# Fitting a helical minibinder to ribosomal protein bS6m

A tryptophan stands out on a strand of our target, small ribosomal subunit protein bS6m from Leotiomycetes, amid a mix of nonpolar and charged side chains. Facing it is a helical minibinder of 78 residues.

Target sequence: MLYELIAIVRPNNLAEVKEIARTTGSLILRNGGTIRGIRNWGVWSLPKRTRKHQALYSDGHYFIMRYDASSKVQDDVRKTLGLDPRMIKFGSVKLGDGTLEKLSRIGGEIPWDKREEF

Starting binder: SPEEERRNAEFLGELLAIVIEEIRSHRSPKAPMLIRSVRRQGRRLLRIIAERGVEDPEELIREFAHPMLRVARLYLSQ

The predicted pose of the binder on its target:
Amino acid sequence: MLYELIAIVRPNNLAEVKEIARTTGSLILRNGGTIRGIRNWGVWSLPKRTRKHQALYSDGHYFIMRYDASSKVQDDVRKTLGLDPRMIKFGSVKLGDGTLEKLSRIGGEIPWDKREEF
Amino acid sequence: SPEEERRNAEFLGELLAIVIEEIRSHRSPKAPMLIRSVRRQGRRLLRIIAERGVEDPEELIREFAHPMLRVARLYLSQ
Repeated sequence: MLYELIAIVRPNNLAEVKEIARTTGSLILRNGGTIRGIRNWGVWSLPKRTRKHQALYSDGHYFIMRYDASSKVQDDVRKTLGLDPRMIKFGSVKLGDGTLEKLSRIGGEIPWDKREEF
Repeated sequence: SPEEERRNAEFLGELLAIVIEEIRSHRSPKAPMLIRSVRRQGRRLLRIIAERGVEDPEELIREFAHPMLRVARLYLSQ
């Protein structure tokens, strides 16, 4: 089943974002899933200021991952990310939304070795 | 150039209309906050393009609209 994870990680540490992406990808691969792509969107302001683990954030580092996995593996990803204190917010959706597909056919990926701020 | 800036603003506006209509379709009390955020980030993007210059503004604008919709959906689902 095809899922899309959007993740918002606390800002100002690209290494943490890469580690979370790598750990998530490894969990999926180890359990028989596949990774279709990972996109770094960079640091953006949050729609509203968000308190997490006694810190108040106005910005977050966004990335997207598309992957194939069982619903059990997707649930394991959700539980793992939910315990990570570096995560501000995250969620996975099952792909099949025509609007997202229209928009996602436009544009390219931002390389992970670049830090992009928008 | 002023002409290029106008063209970029119009193109971004067309894409953001899709995002904003999607946000409104959820009929959520979060919609006004999300719409304001989307518009604020769009204005910031246009400033970046105008001030820094980019090789392919159209591609960057398209890439911007995608994250905005995904982020809005994330907040609407939680």

Each design makes one or more replacements in the parent sequence, meaning the best binder so far. All structures and effects here are computed, and none has been confirmed by experiment.

## E63→Y

Q: What does a tyrosine do at position 63, on the binder's third helix?

A: E63→Y is predicted to be harmless but no help, so it is not kept. The glutamate hydrogen-bonds to the backbone of target G108, whereas the tyrosine bonds to and rests against target W41, apparently an even trade.

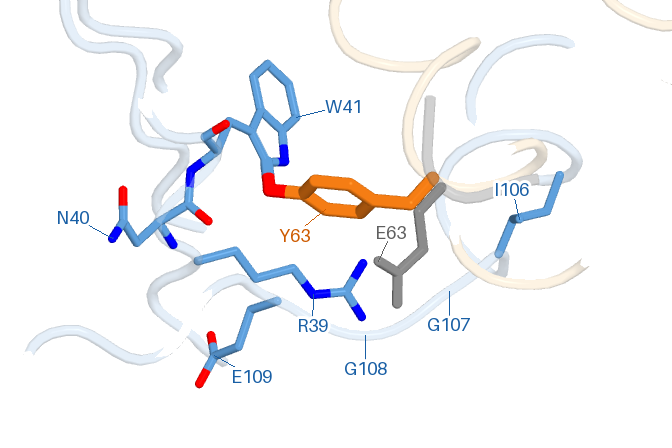
E63→Y, with the old side chain gray, the new one orange, and target residues including W41 and G108 blue. Throughout, dashed lines are the polar contacts of just the one model drawn; only those that persist from model to model count as bonds in the text.

## R62→W, Y75→E and Q78→N

Q: How do these replacements along the third helix and tail fare?

A: Together they bring a large predicted loss. In the parent sequence, R62 touches target I106, Y75 lies against target P47 and K89, and Q78 hydrogen-bonds to that lysine. The new binder cannot be placed reliably, so its contacts offer no explanation.

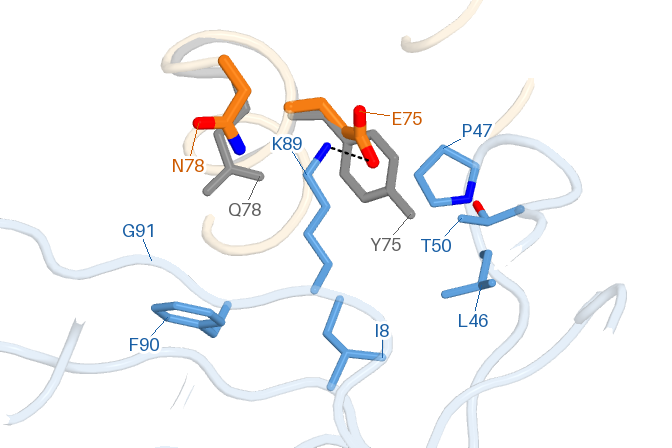
Y75→E and Q78→N near target P47, K89 and F90.

## P67→Y

Q: What if the third helix's proline becomes tyrosine?

A: Predicted affinity rises sharply, and P67→Y joins the parent sequence. The proline touches only target W41, while the tyrosine also reaches target I64. The binder shifts, bringing its first helix against target R105 and I106. The larger ring probably fills this surface better, and removing proline may also suit the helix.

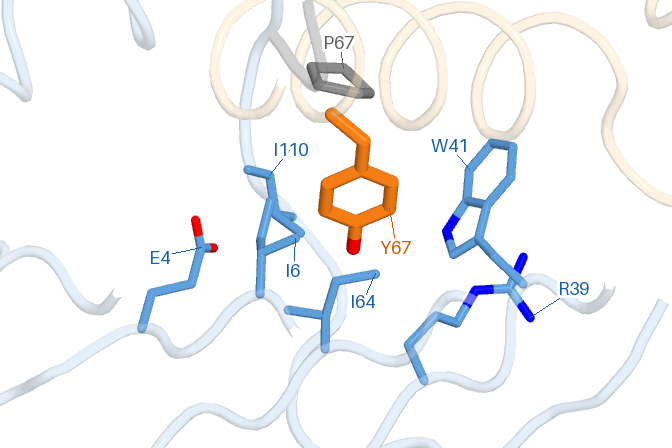
P67→Y beside target W41 and I64.

## R70→V

Q: What follows when a long, charged side chain becomes short and nonpolar?

A: R70→V is predicted to destabilize the complex severely. The arginine forms a salt bridge with target E4 and hydrogen-bonds to the target backbone at E4 and G91. Valine retains only the contact with target I6, and the shifted binder seems unable to make up the difference.

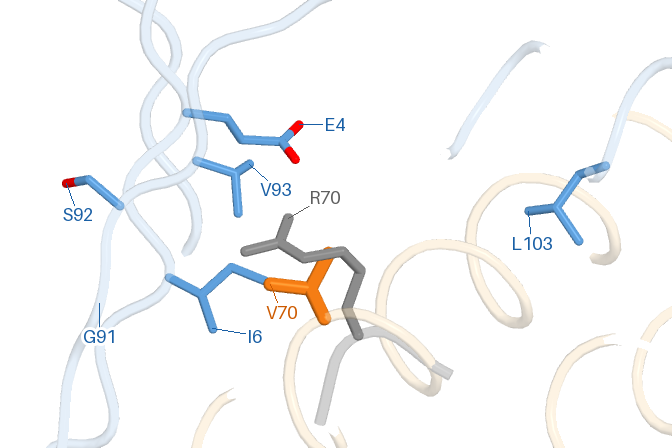
R70→V among target E4, I6 and G91.

## M33→W, R44→M and H66→L

Q: What comes of placing nonpolar side chains at these positions?

A: The predicted effect is strongly negative. Binder W33 keeps the methionine's contacts with target P47 and K48, but M44 loses the arginine's hold on target W44 and the V43 backbone. Binder L66 gives up a hydrogen bond to target E4. The lost bonds may matter, though no replacement is tested alone.

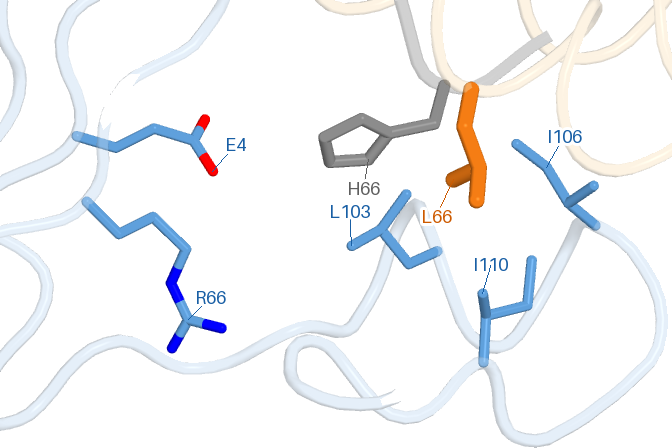
H66→L near target E4, L103 and I110.

## L34→F

Q: How does a ring compare with leucine on the second helix?

A: Predicted affinity falls with L34→F. Leucine touches target P47, and phenylalanine adds target K48. However, the binder moves, drawing its M33 off P47 and putting its K30 near K48, where the positive charges may repel.

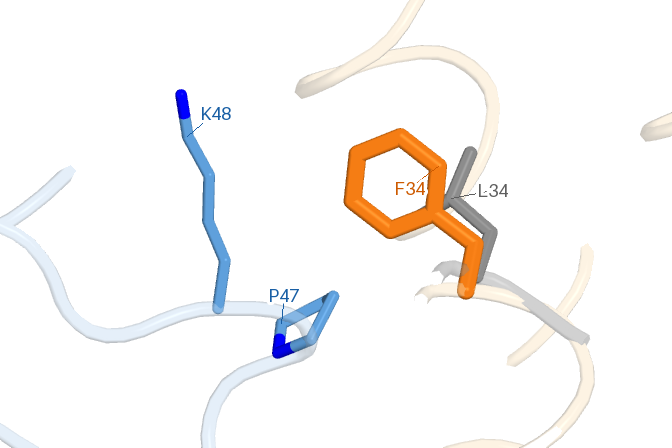
L34→F beside target P47 and K48.

## F64→N

Q: What happens when an interface ring becomes a small amide?

A: F64→N gives a predicted gain and is carried forward. Phenylalanine lies against target W41 and W44. Asparagine leaves W44 but adds a hydrogen bond to W41, which may outweigh the lost packing in this setting.

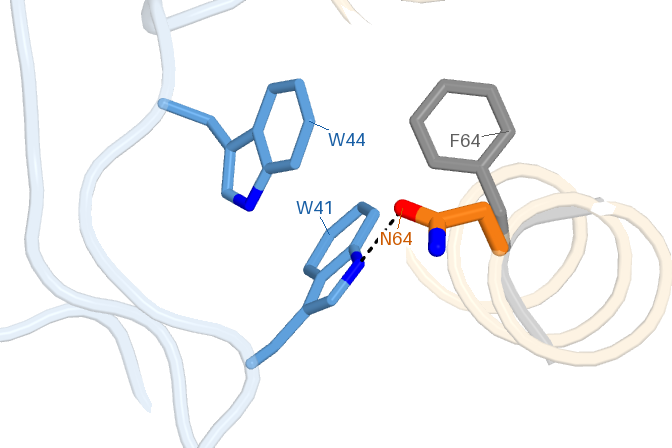
F64→N with target W41 and W44.

## S37→W

Q: And when a small serine becomes tryptophan?

A: S37→W is predicted to stabilize the complex and enters the parent sequence. Serine meets only target P47. Tryptophan also covers target W41 and L46 and hydrogen-bonds to the S45 backbone, suggesting that both its broad ring and its NH group find a use.

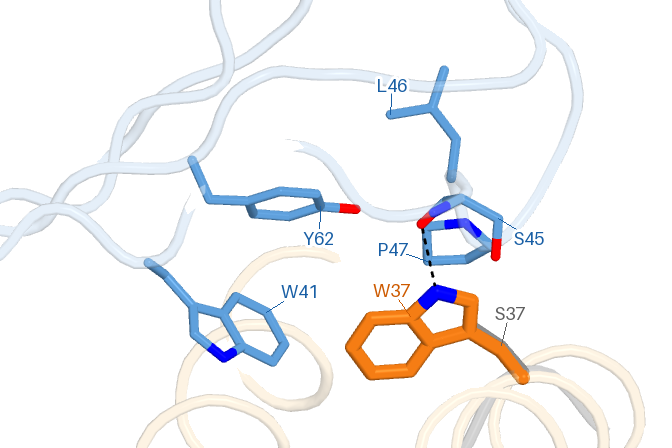
S37→W near target W41, S45, L46 and P47.

## A50→R, Y67→F and R70→V

Q: How does valine at 70 fare alongside arginine at 50 and phenylalanine at 67?

A: The combination is predicted to be harmful. Binder position 50 makes no lasting target contact either way. Binder F67 keeps target W41 but trades R39, I64 and I110 for Y62. Binder V70 touches target I6 and forfeits the E4 salt bridge, a plausible cost.

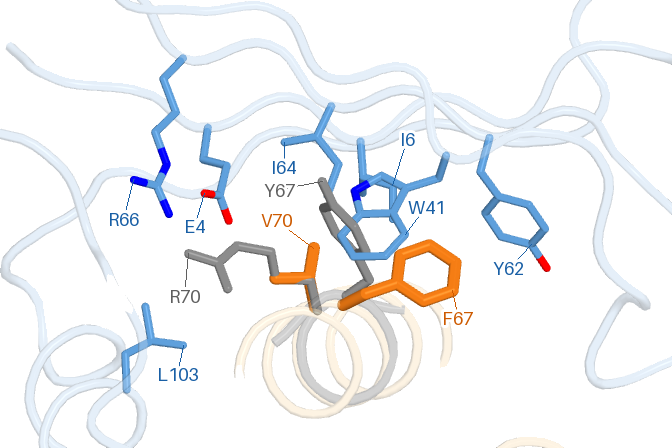
R70→V and Y67→F among target E4, I6, W41 and Y62.

## M33→F, Y67→F and R70→A

Q: What about alanine at 70, with phenylalanines at 33 and 67?

A: The result is a predicted loss. Binder position 33 stays against target P47 and K48, while F67 sits on target W41 and Y62. Alanine reaches target I6, but salt bridges to target E4 and, from binder E21, to R105 disappear, perhaps explaining the decline.

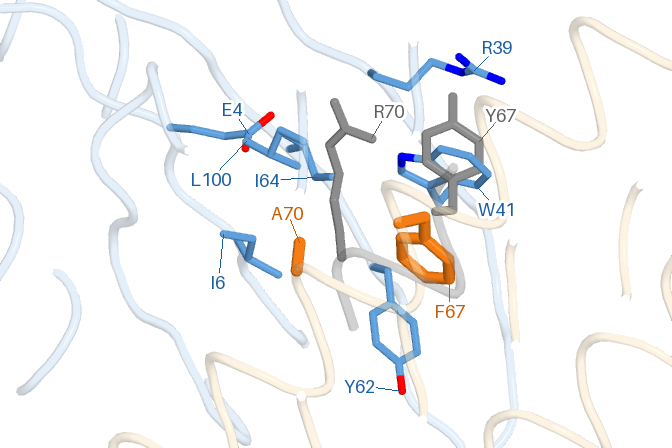
R70→A and Y67→F near target E4, I6, W41 and Y62.

## R70→V in the current parent sequence

Q: With binder W37 and N64 in place, what does valine do alone?

A: Predicted affinity falls steeply with R70→V. Valine touches target I6 and V93 instead of E4 and I110, and the first helix slips away from target R105. Again, the new packing seems too little to repay the lost charge pairing.

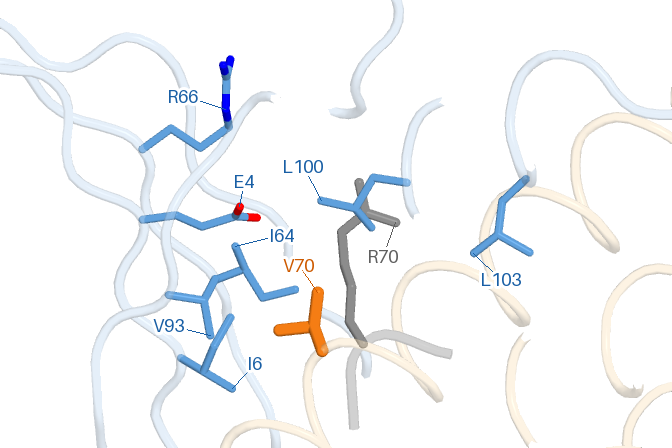
R70→V with target E4, I6 and V93.

## N64→F, Y67→F and R70→V

Q: What if phenylalanines at both 64 and 67 accompany the valine?

A: The predicted effect is positive, and all three replacements are kept. The binder resettles, with its F64 on target W41 and W44, its F67 on both tryptophans plus Y62 and I64, and its V70 on target I6.

This continuous nonpolar patch may compensate for losing the W41 hydrogen bond and E4 salt bridge. Since F64 and V70 each fare worse than the alternative in earlier single comparisons, the benefit appears to depend on the combination.

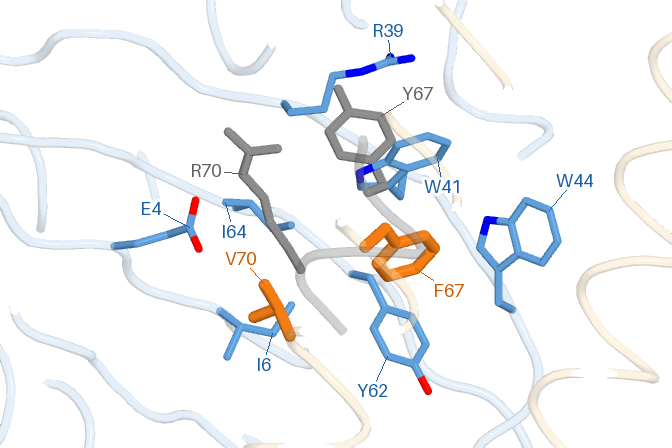
Y67→F and R70→V among target I6, W41, W44, Y62 and I64.

## R52→G, L60→F and E63→Q

Q: How do these replacements beside the aromatic patch play out?

A: Predicted affinity holds about level, and the parent sequence stays. Binder G52 loses a glancing contact with target F118, and F60 leaves F118 while remaining on target W41. Binder Q63 turns a salt bridge with target R39 into a hydrogen bond, possibly an adequate substitute.

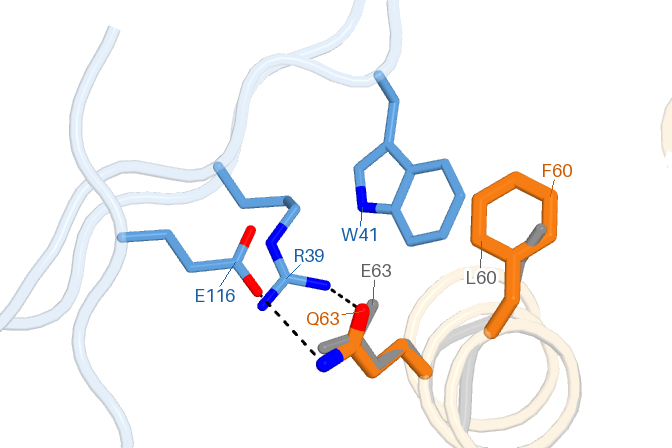
E63→Q and L60→F near target R39 and W41, with the old binder overlaid on the new pose.

## F64→M

Q: What does flexible methionine do in place of the ring?

A: F64→M is predicted to be harmful. Methionine keeps target W44 but loses W41, and binder L45 also parts from W44. Both phenylalanine and asparagine reach W41, so that contact may be what this position needs.

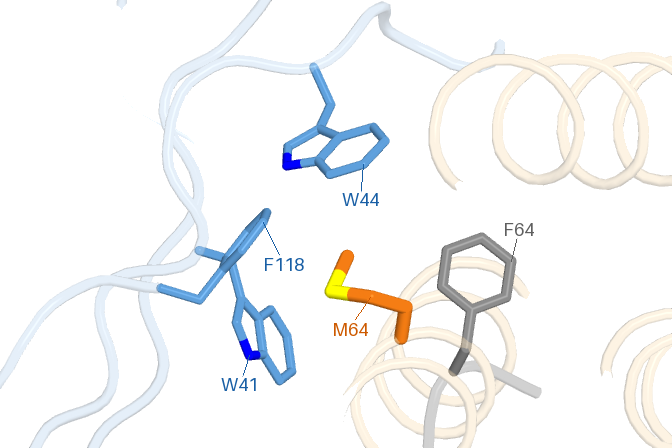
F64→M beside target W41, W44 and F118.

## L34→Q, R52→N and V70→W

Q: What results from two amides and a bulky ring at 70?

A: This design is predicted to destabilize the complex. Binder Q34 still touches target P47, while N52 loses a faint contact with target F118. Binder W70 spreads well beyond valine's contact with target I6 and hydrogen-bonds to E4. Binder I48 and L60 leave F118, but the contacts do not clearly explain the outcome.

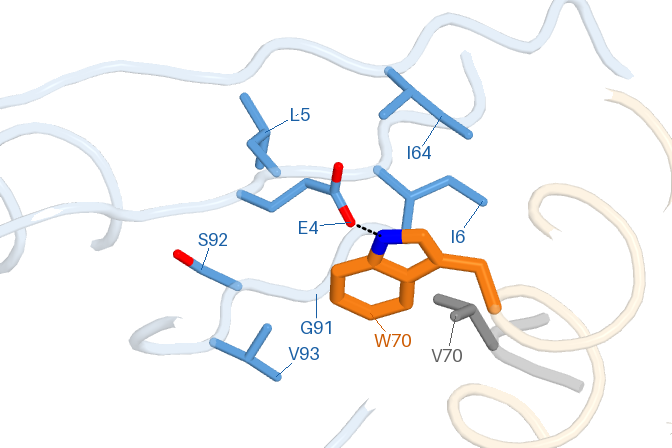
V70→W among target E4, I6, I64 and V93.

## F11→L

Q: What is the effect of leucine at 11, on the first helix?

A: F11→L is predicted to be neutral and is not adopted. Neither side chain has a lasting contact with the target, and the changes elsewhere appear to balance.

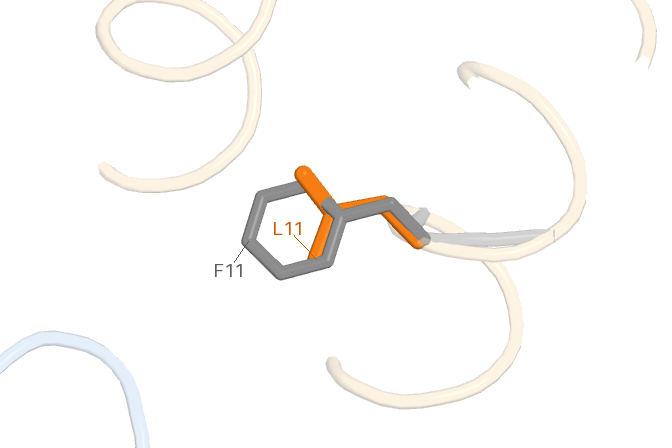
F11→L, with the old binder overlaid on the new pose and no target residue near enough to draw.

## V71→E

Q: How does a negative charge fare at position 71?

A: V71→E brings a large predicted loss. Valine nestles against target I6 and Y62. Glutamate hydrogen-bonds to Y62 and touches target P47 but leaves I6. Burying a charge among these residues probably costs more than the bond returns.

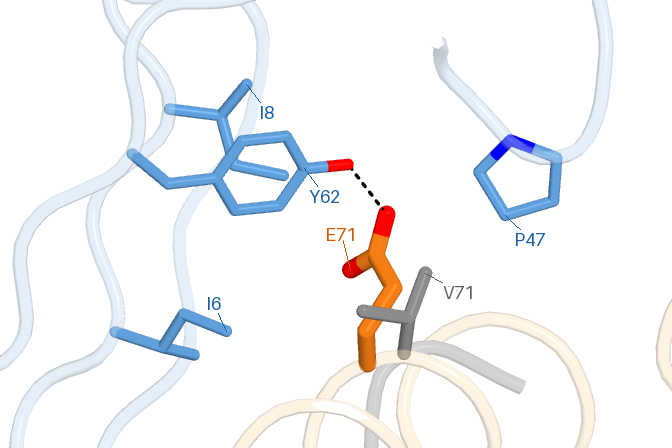
V71→E near target I6, P47 and Y62.

## What this target wants from a binder

The best design overall comes from combining N64→F, Y67→F and R70→V. It differs from the start by S37→W, P67→F and R70→V, with a large predicted gain and a confidently modelled interface.

Final binder: SPEEERRNAEFLGELLAIVIEEIRSHRSPKAPMLIRWVRRQGRRLLRIIAERGVEDPEELIREFAHFMLVVARLYLSQ

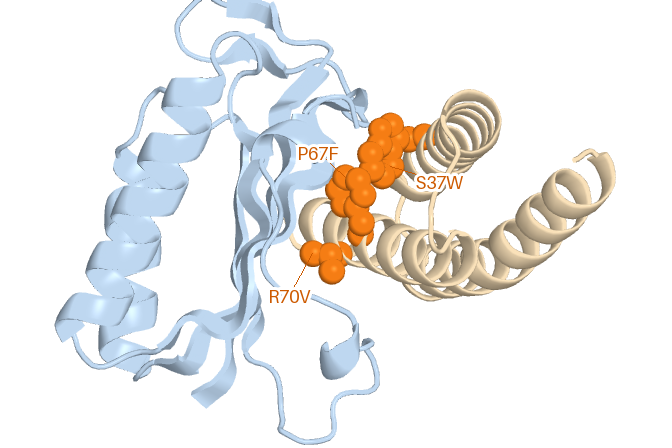
The final complex, with the target pale blue, the binder pale orange, and side chains that differ from the start as orange spheres.

The predictions favor a nonpolar face on the binder's third helix: phenylalanines at 64 and 67 against target W41 and W44, and compact valines at 70 and 71 over target I6. On the second helix, they favor tryptophan at 37, which packs and hydrogen-bonds along target S45 to P47. Binder Q41, R44, H66 and Q78 add modelled hydrogen bonds, though their individual worth is untested.

The predictions disfavor glutamate at 71, phenylalanine at 34, methionine at 64, and the grouped replacements that remove R44 and H66 or R62, Y75 and Q78. Above all, they favor choosing positions 64, 67 and 70 together. Alongside binder Y67, asparagine at 64 and arginine at 70 do better, and valine at 70 is part of a predicted gain only when both phenylalanines accompany it.